Engineer: The target is a MoaD/ThiS family protein from Thermoprotei: MKVKIRLYALLKDLYGLSEEVLEFNEDRVSVEKILQKISEKNDKIRDFMRSRGESIIILLNGVYAPPDTLVRDGDTLDLLPPASGGS

The starting nanobody, numbered sequentially like the target, is: QVQLQESGGGLVQAGGSLRLSCAASGTIDNIKTIGWYRQAPGKERELVAGITFLGRTNYADSVKSRFTISRDNAKNTVYLQMNSLKPEDTAVYYCAAEYFDDPDYQYWGQGTQVTVSS

Folding the sequences together gives this model.
Amino acid sequence: MKVKIRLYALLKDLYGLSEEVLEFNEDRVSVEKILQKISEKNDKIRDFMRSRGESIIILLNGVYAPPDTLVRDGDTLDLLPPASGGS
Amino acid sequence: QVQLQESGGGLVQAGGSLRLSCAASGTIDNIKTIGWYRQAPGKERELVAGITFLGRTNYADSVKSRFTISRDNAKNTVYLQMNSLKPEDTAVYYCAAEYFDDPDYQYWGQGTQVTVSS
Repeated sequence: MKVKIRLYALLKDLYGLSEEVLEFNEDRVSVEKILQKISEKNDKIRDFMRSRGESIIILLNGVYAPPDTLVRDGDTLDLLPPASGGS
Repeated sequence: QVQLQESGGGLVQAGGSLRLSCAASGTIDNIKTIGWYRQAPGKERELVAGITFLGRTNYADSVKSRFTISRDNAKNTVYLQMNSLKPEDTAVYYCAAEYFDDPDYQYWGQGTQVTVSS
């Protein structure tokens, strides 16, 4: 399967690209697996996912999706950093 | 492959507390879940608590509100805080890891004994 990921704001800055098409051998993979895959490729994303990953806003084809949601071929995944007032 | 080392077990009186540690080393980036399991003599091994790659947690009903799983990413260590311990919590506690790519395989530590006396 192929999935387009789009990264916004801080996540775009950490990743270095605003979008990428990822390919998996499986017909369906979870959102969480996709996040793990990009974490393998980029140390800054890995550190963010391990510390603040549960706060990431995940949209699958424009709709909020829990991390265990299965993604199919041709889907688009939007990844936004958490809205935080500072700390 | 991941290596898991448990510590923090021991003998404690009912109502007491213990904190178990599971130190992870080796190949840890592809871990889907790290969990605590327990096995009392003559019983099947059961899930106690788990924590996912993104930090989501789950608990067995028998330990909810008493046990807390957490992790320290800087130390690659997962903790199980066990409060209000009961004699029924007496078991060998195992740390186990499950990889995204190998869902049918779990990697286990050697276990640590927890004994709760009345």

Analyst: Every structure and every verdict on binding here is computed, not measured.

Engineer: What does G55N/Y105T do?

Analyst: It is predicted to strengthen binding greatly. The starting nanobody has no reliable placement, but this design does. In CDR2, Asn55 supplies an amide that glycine lacks, lying against the target's Arg50, Ser51 and Glu54 and hydrogen bonding to Glu54 and the Ser51 backbone. Thr105 in CDR3 makes no lasting contact, so Asn55 is the likelier contributor, though neither is isolated. This becomes the baseline.

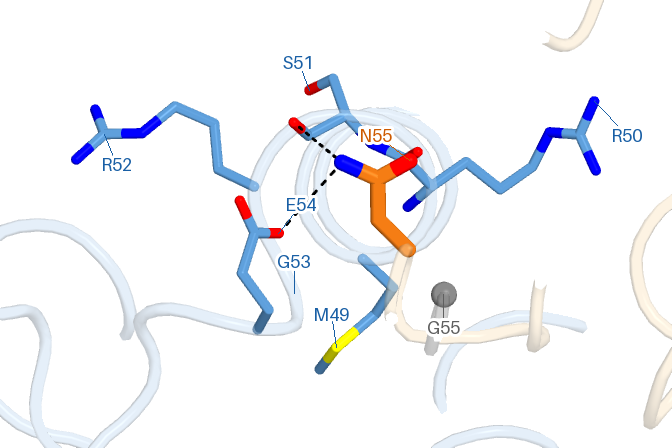
G55N, with the old side chain gray, the new one orange and target residues blue, including Arg50, Ser51 and Glu54. The close-ups each come from a single predicted structure, whose polar contacts are dashed; some don't hold up in repeat predictions, and the text doesn't count them.

Engineer: How about L54R/F100L?

Analyst: Predicted binding weakens sharply, and the placement becomes uncertain. The baseline's Leu54, in CDR2, nestles among the target's Glu32, Leu35, Met49, Gly53 and Pro67, while Phe100, in CDR3, rests against its Glu32, Lys33 and Gln36. Arginine may suit that partly hydrophobic hollow poorly, and leucine offers less surface than a phenyl ring.

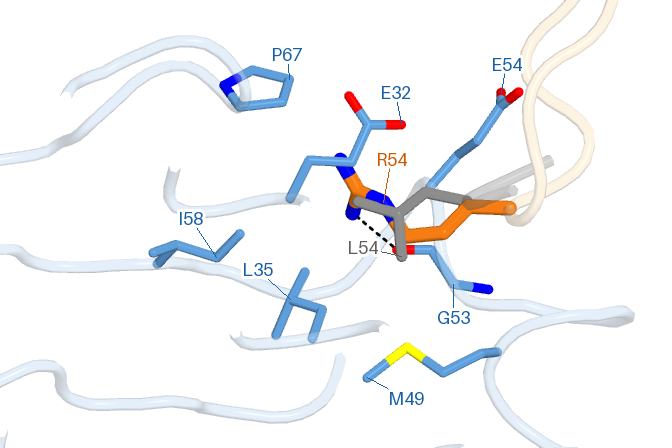
L54R beside target Glu32, Leu35, Met49, Gly53 and Pro67.

Engineer: And D29G/N55S?

Analyst: That pair is predicted to weaken binding severely. Asp29, in CDR1, touches the target's Glu40 and Arg46 and makes a backbone hydrogen bond to Gln36; glycine only grazes Gln36 and Arg50. The shorter Ser55 bonds to the target's Arg50 backbone instead of Ser51 and Glu54. The binder's Arg56 also leaves Glu54, and Phe53's new contacts with target Glu32 and Leu35 apparently cannot compensate.

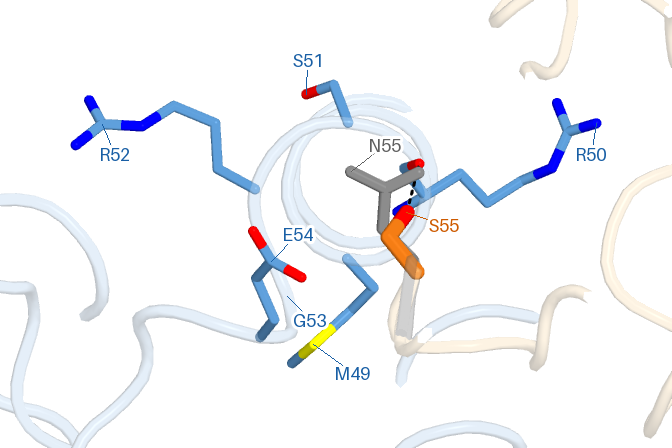
N55S near target Arg50, Ser51 and Glu54.

Engineer: What happens with D29E/E98R?

Analyst: Binding is predicted to strengthen, making this the baseline. Glu29 keeps aspartate's charge and contacts, and position 98 in CDR3 has no persistent contact before or after. Elsewhere, the binder's Lys32 in CDR1 gains a salt bridge to the target's Glu32. That may explain the improvement, but I cannot assign it to either replacement.

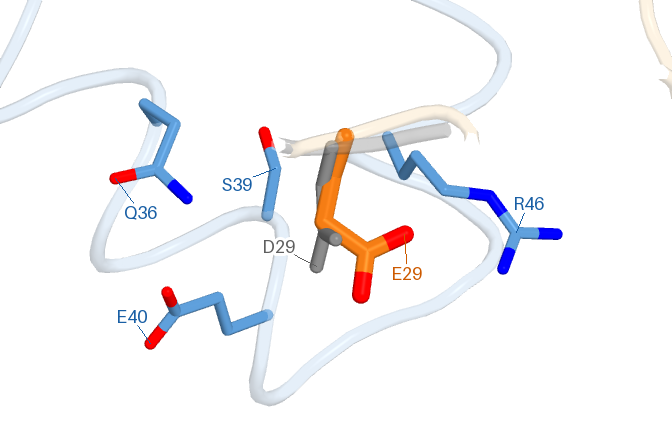
D29E alongside target Gln36, Ser39, Glu40 and Arg46.

Engineer: Where does I28F/T52I land?

Analyst: It is predicted to weaken binding heavily, leaving no dependable pose. Ile28, in CDR1, lies against the target's Arg46 and Arg50, with a backbone hydrogen bond to Arg50. A rigid ring may fit badly there. Thr52, in CDR2, only brushes the target's Glu32, but losing its hydroxyl could alter the loop.

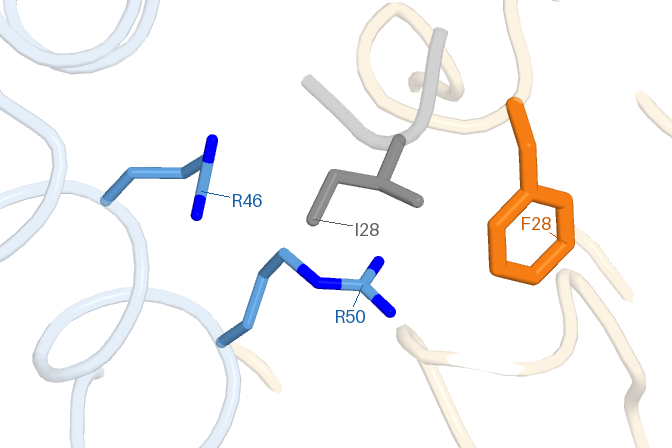
I28F overlaid on the baseline pose, with target Arg46 and Arg50.

Engineer: What about K32M/R56Y?

Analyst: The prediction is for much weaker binding, without a settled position. Methionine has no charge to preserve Lys32's salt bridge to the target's Glu32. Arg56, in CDR2, contacts the target's Glu54 and Pro67, and this design alone cannot tell us whether tyrosine suits that spot.

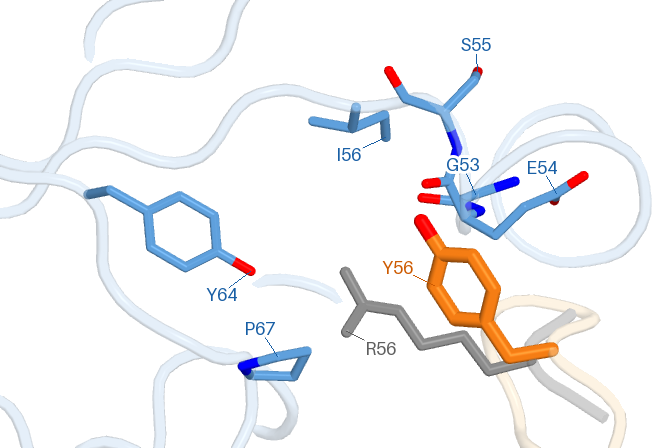
R56Y overlaid on the baseline pose, near target Glu54 and Pro67.

Engineer: How does I28P/F100E fare?

Analyst: Modelled binding weakens drastically, and no pose is trustworthy. Proline constrains the backbone where Ile28 hydrogen bonds to the target's Arg50. Glu100 trades a ring for a negative charge near the target's Glu32. Either could be disruptive.

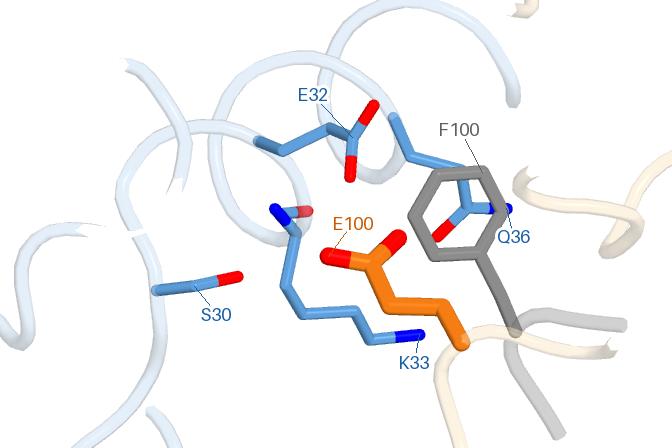
F100E overlaid on the baseline pose, with target Glu32, Lys33 and Gln36.

Engineer: And T52E/F100D?

Analyst: This too is predicted to weaken binding greatly, with the docking unresolved. Thr52 and Phe100 both neighbor the target's Glu32, so acids there may be repelled. Aspartate also gives up the ring's broad contact with target Lys33 and Gln36.

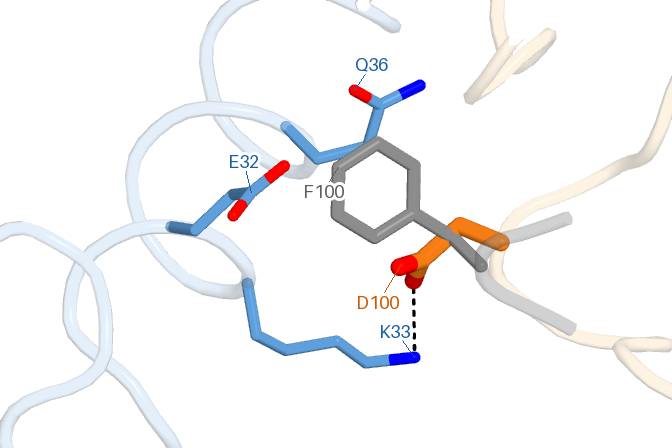
F100D beside target Glu32, Lys33 and Gln36.

Engineer: What comes of I28L/R56Y?

Analyst: Together they are predicted to strengthen binding, and both enter the baseline. Leu28 keeps isoleucine's contacts with the target's Arg46 and Arg50, including the backbone bond. Tyr56 meets the target's Glu54 and Pro67, as arginine does. Aromatic rings often sit well against proline, but the unchanged partners don't explain the gain. Since tyrosine is tolerated here, K32M looks the likelier problem in K32M/R56Y.

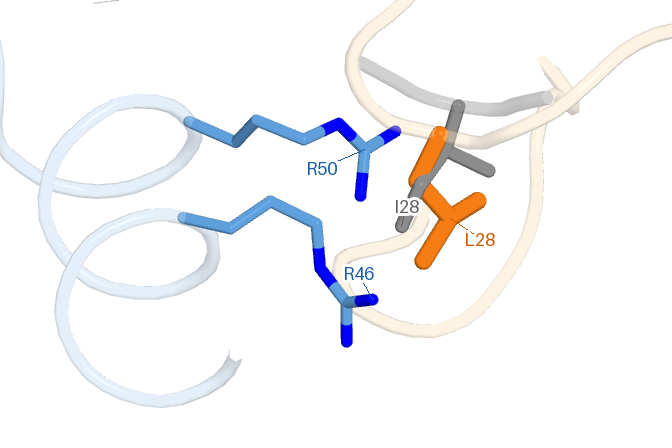
I28L next to target Arg46 and Arg50.

Engineer: What is the effect of L54R/N55T?

Analyst: A large weakening of binding is predicted, with no credible pose. Arginine again puts a charge where Leu54 meets the target's Leu35 and Met49. Threonine, short and branched, probably cannot reproduce Asn55's hydrogen bonds to the target's Ser51 and Glu54.

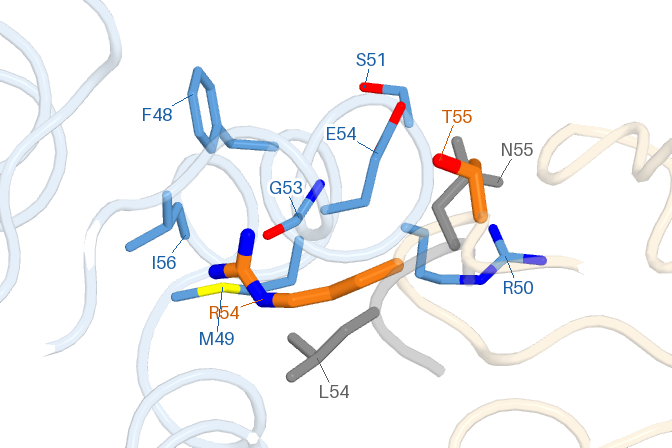
L54R/N55T overlaid on the baseline pose, near target Met49, Arg50, Ser51 and Glu54.

Engineer: How about E29H/Y56R?

Analyst: It is predicted to weaken binding, though less drastically. His29 retains Glu29's backbone bond to the target's Gln36 and its contacts with Ser39, Glu40 and Arg46. Arg56 still meets the target's Glu54 and Pro67. The contacts offer no explanation, although losing an acid near Arg46, or the ring against Pro67, could matter.

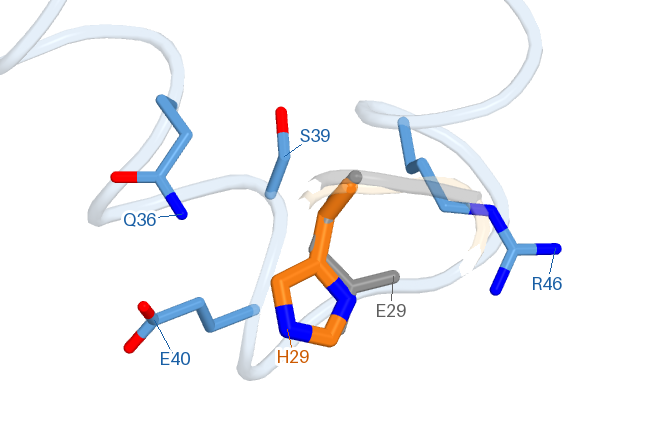
E29H with target Gln36, Ser39, Glu40 and Arg46.

Engineer: And L54N/F100E?

Analyst: Expected binding weakens steeply, and the placement is again unreliable. Asparagine is about leucine's size, but its polar amide is probably a poor partner for the target's Leu35 and Met49. Glu100 once more removes the ring and brings an acid near the target's Glu32.

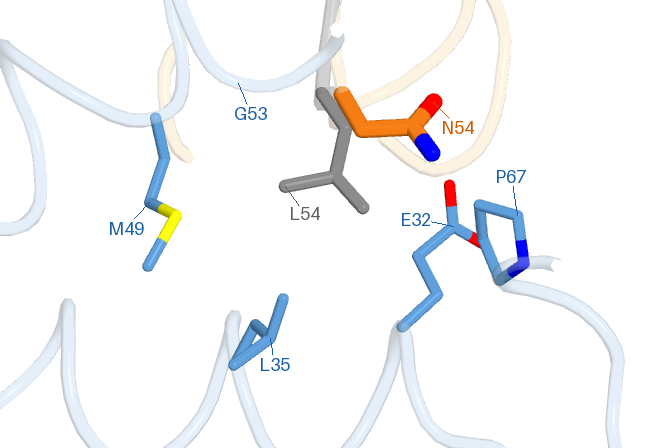
L54N overlaid on the baseline pose, among target Glu32, Leu35, Met49 and Pro67.

Engineer: What does F53S/F100I give?

Analyst: Binding is predicted to weaken substantially, with no firm pose. Phe53, in CDR2, lies against the target's Gln36, Met49 and Arg50, a surface serine is too small to cover. Ile100 stays hydrophobic but lacks phenylalanine's flat face, so shape may count there too.

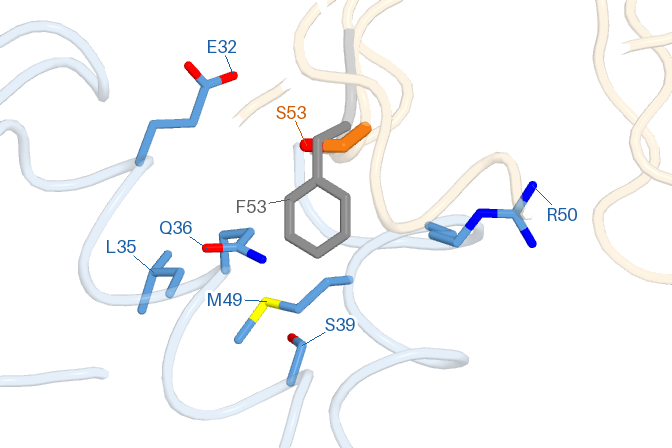
F53S overlaid on the baseline pose, near target Gln36, Met49 and Arg50.

Engineer: What about L28Y/F53Y?

Analyst: These are predicted to weaken binding by a wide margin. Tyr28 loses leucine's hold on the target's Arg46 and Arg50. Tyr53 keeps target Gln36 and Arg50 and hydrogen bonds to Ser39, but leaves Met49. The binder's Glu29 also parts from Glu40, and Asn55 from Arg50. In the framework, Asn73 comes to rest against Arg50, while Arg71's positive charge moves away from it. Those apparent benefits seem not to offset the lost contacts.

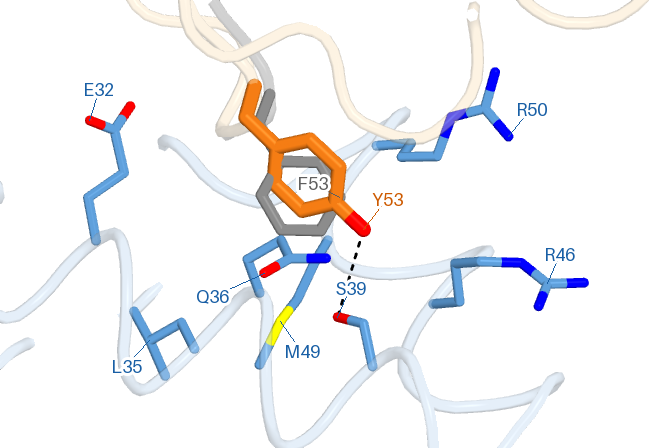
F53Y beside target Gln36, Ser39, Met49 and Arg50.

Engineer: How does L54F/F100Y do?

Analyst: Much weaker binding is predicted, and the pose is in doubt. Phe54 may be too bulky for leucine's hollow by the target's Leu35, Met49 and Pro67. Tyr100 keeps the ring but adds a hydroxyl that may not fit by target Glu32, Lys33 and Gln36. Their effects cannot be separated.

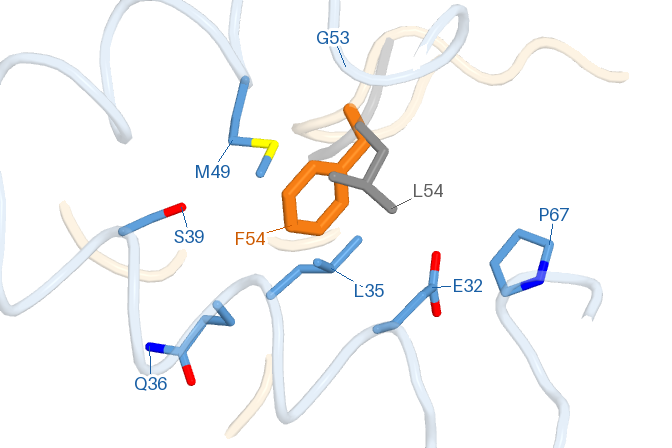
L54F among target Glu32, Leu35, Met49, Gly53 and Pro67.

Engineer: And K32N/Y56F?

Analyst: The pair is predicted to weaken binding sharply, with no convincing placement. Asn32 is short and neutral, so it cannot form lysine's salt bridge to the target's Glu32. Phe56 removes only a hydroxyl from the ring lying by the target's Glu54 and Pro67, which makes K32N my main suspect.

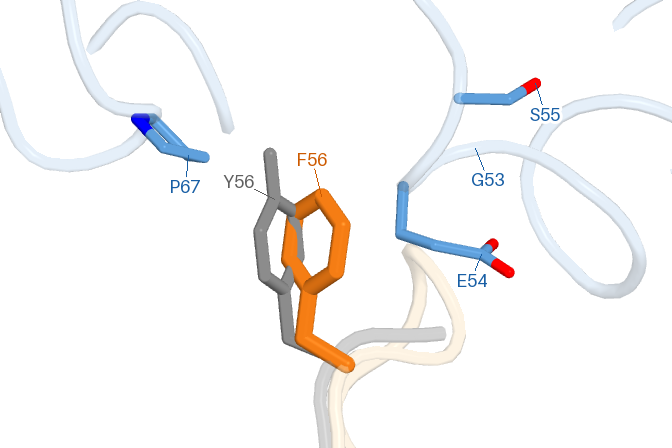
Y56F overlaid on the baseline pose, near target Glu54 and Pro67.

Engineer: What happens with F53Q/N55S?

Analyst: Predicted binding weakens greatly, and no clear arrangement emerges. Glutamine removes the aromatic surface facing the target's Met49 and Arg50. Serine, as before, probably cannot match Asn55's bonds to the target's Ser51 and Glu54.

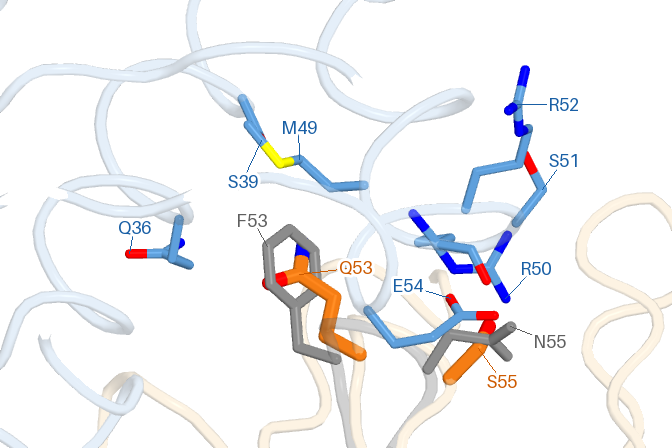
F53Q/N55S overlaid on the baseline pose, with target Gln36, Met49, Arg50, Ser51 and Glu54.

Engineer: What of K32N/L54T?

Analyst: They are predicted to weaken binding severely, leaving the docking uncertain. The charge that pairs with the target's Glu32 is gone, and the smaller, more polar Thr54 probably underfills the space by its Leu35 and Met49.

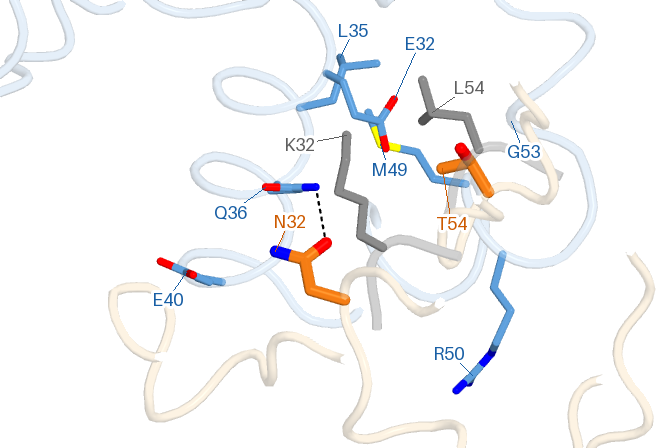
L54T/K32N near target Glu32, Leu35, Met49 and Gly53.

Engineer: And Y56E/F100T?

Analyst: Binding is predicted to weaken heavily, without a reliable pose. Glu56 swaps the ring against the target's Pro67 for an acid that its Glu54 may repel. Thr100 offers little of phenylalanine's surface to target Glu32, Lys33 and Gln36.

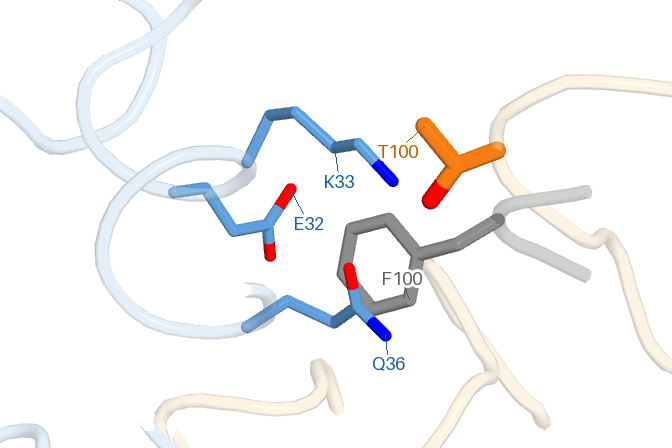
F100T overlaid on the baseline pose, beside target Glu32, Lys33 and Gln36.

Engineer: Which design is best overall?

Analyst: The one carrying I28L/D29E/G55N/R56Y/E98R/Y105T. It has a confidently modelled interface and is predicted to bind far more strongly than the start. Its sequence is: QVQLQESGGGLVQAGGSLRLSCAASGTLENIKTIGWYRQAPGKERELVAGITFLNYTNYADSVKSRFTISRDNAKNTVYLQMNSLKPEDTAVYYCAARYFDDPDTQYWGQGTQVTVSS

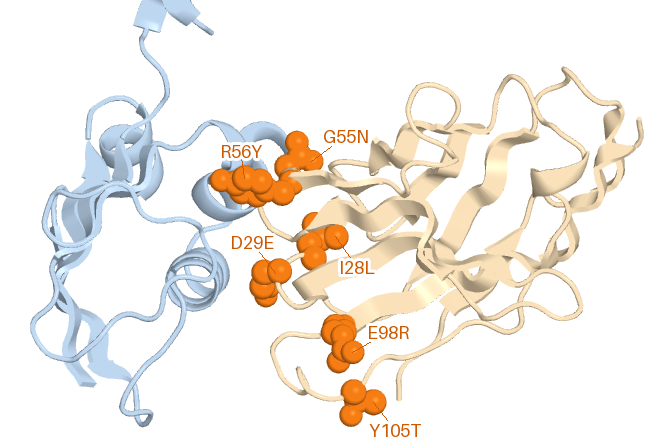
The whole final complex, with the target pale blue, the binder pale orange and side chains that differ from the start as orange spheres.

Engineer: So what does this target want from a binder?

Analyst: The predictions favor covering its largely helical face, with CDR2 at the center. That means phenylalanine at binder position 53 against Met49 and Arg50, and leucine at 54 by Leu35, Met49 and Pro67, its backbone bonding to the backbone of the target's Glu54. Asparagine at 55 supplies hydrogen bonds to Ser51 and Glu54, and tyrosine, or perhaps less favorably arginine, suits 56 beside Pro67.

In CDR1, they favor leucine or isoleucine at 28, an acid at 29 near the target's Arg46, and lysine at 32 to pair with its Glu32. CDR3 contributes Phe100 against target Glu32, Lys33 and Gln36. Framework residues Arg71, Asp72, Asn73 and Lys75 hydrogen bond to the target's Arg50, though no design varies them.

Replacements always come in pairs, so individual preferences remain inferences. Even so, the predictions argue against rings at binder position 28, neutralizing Lys32, shortening Asn55, adding acids near the target's Glu32 or Glu54, and replacing Phe53, Leu54 or Phe100, even with similar residues.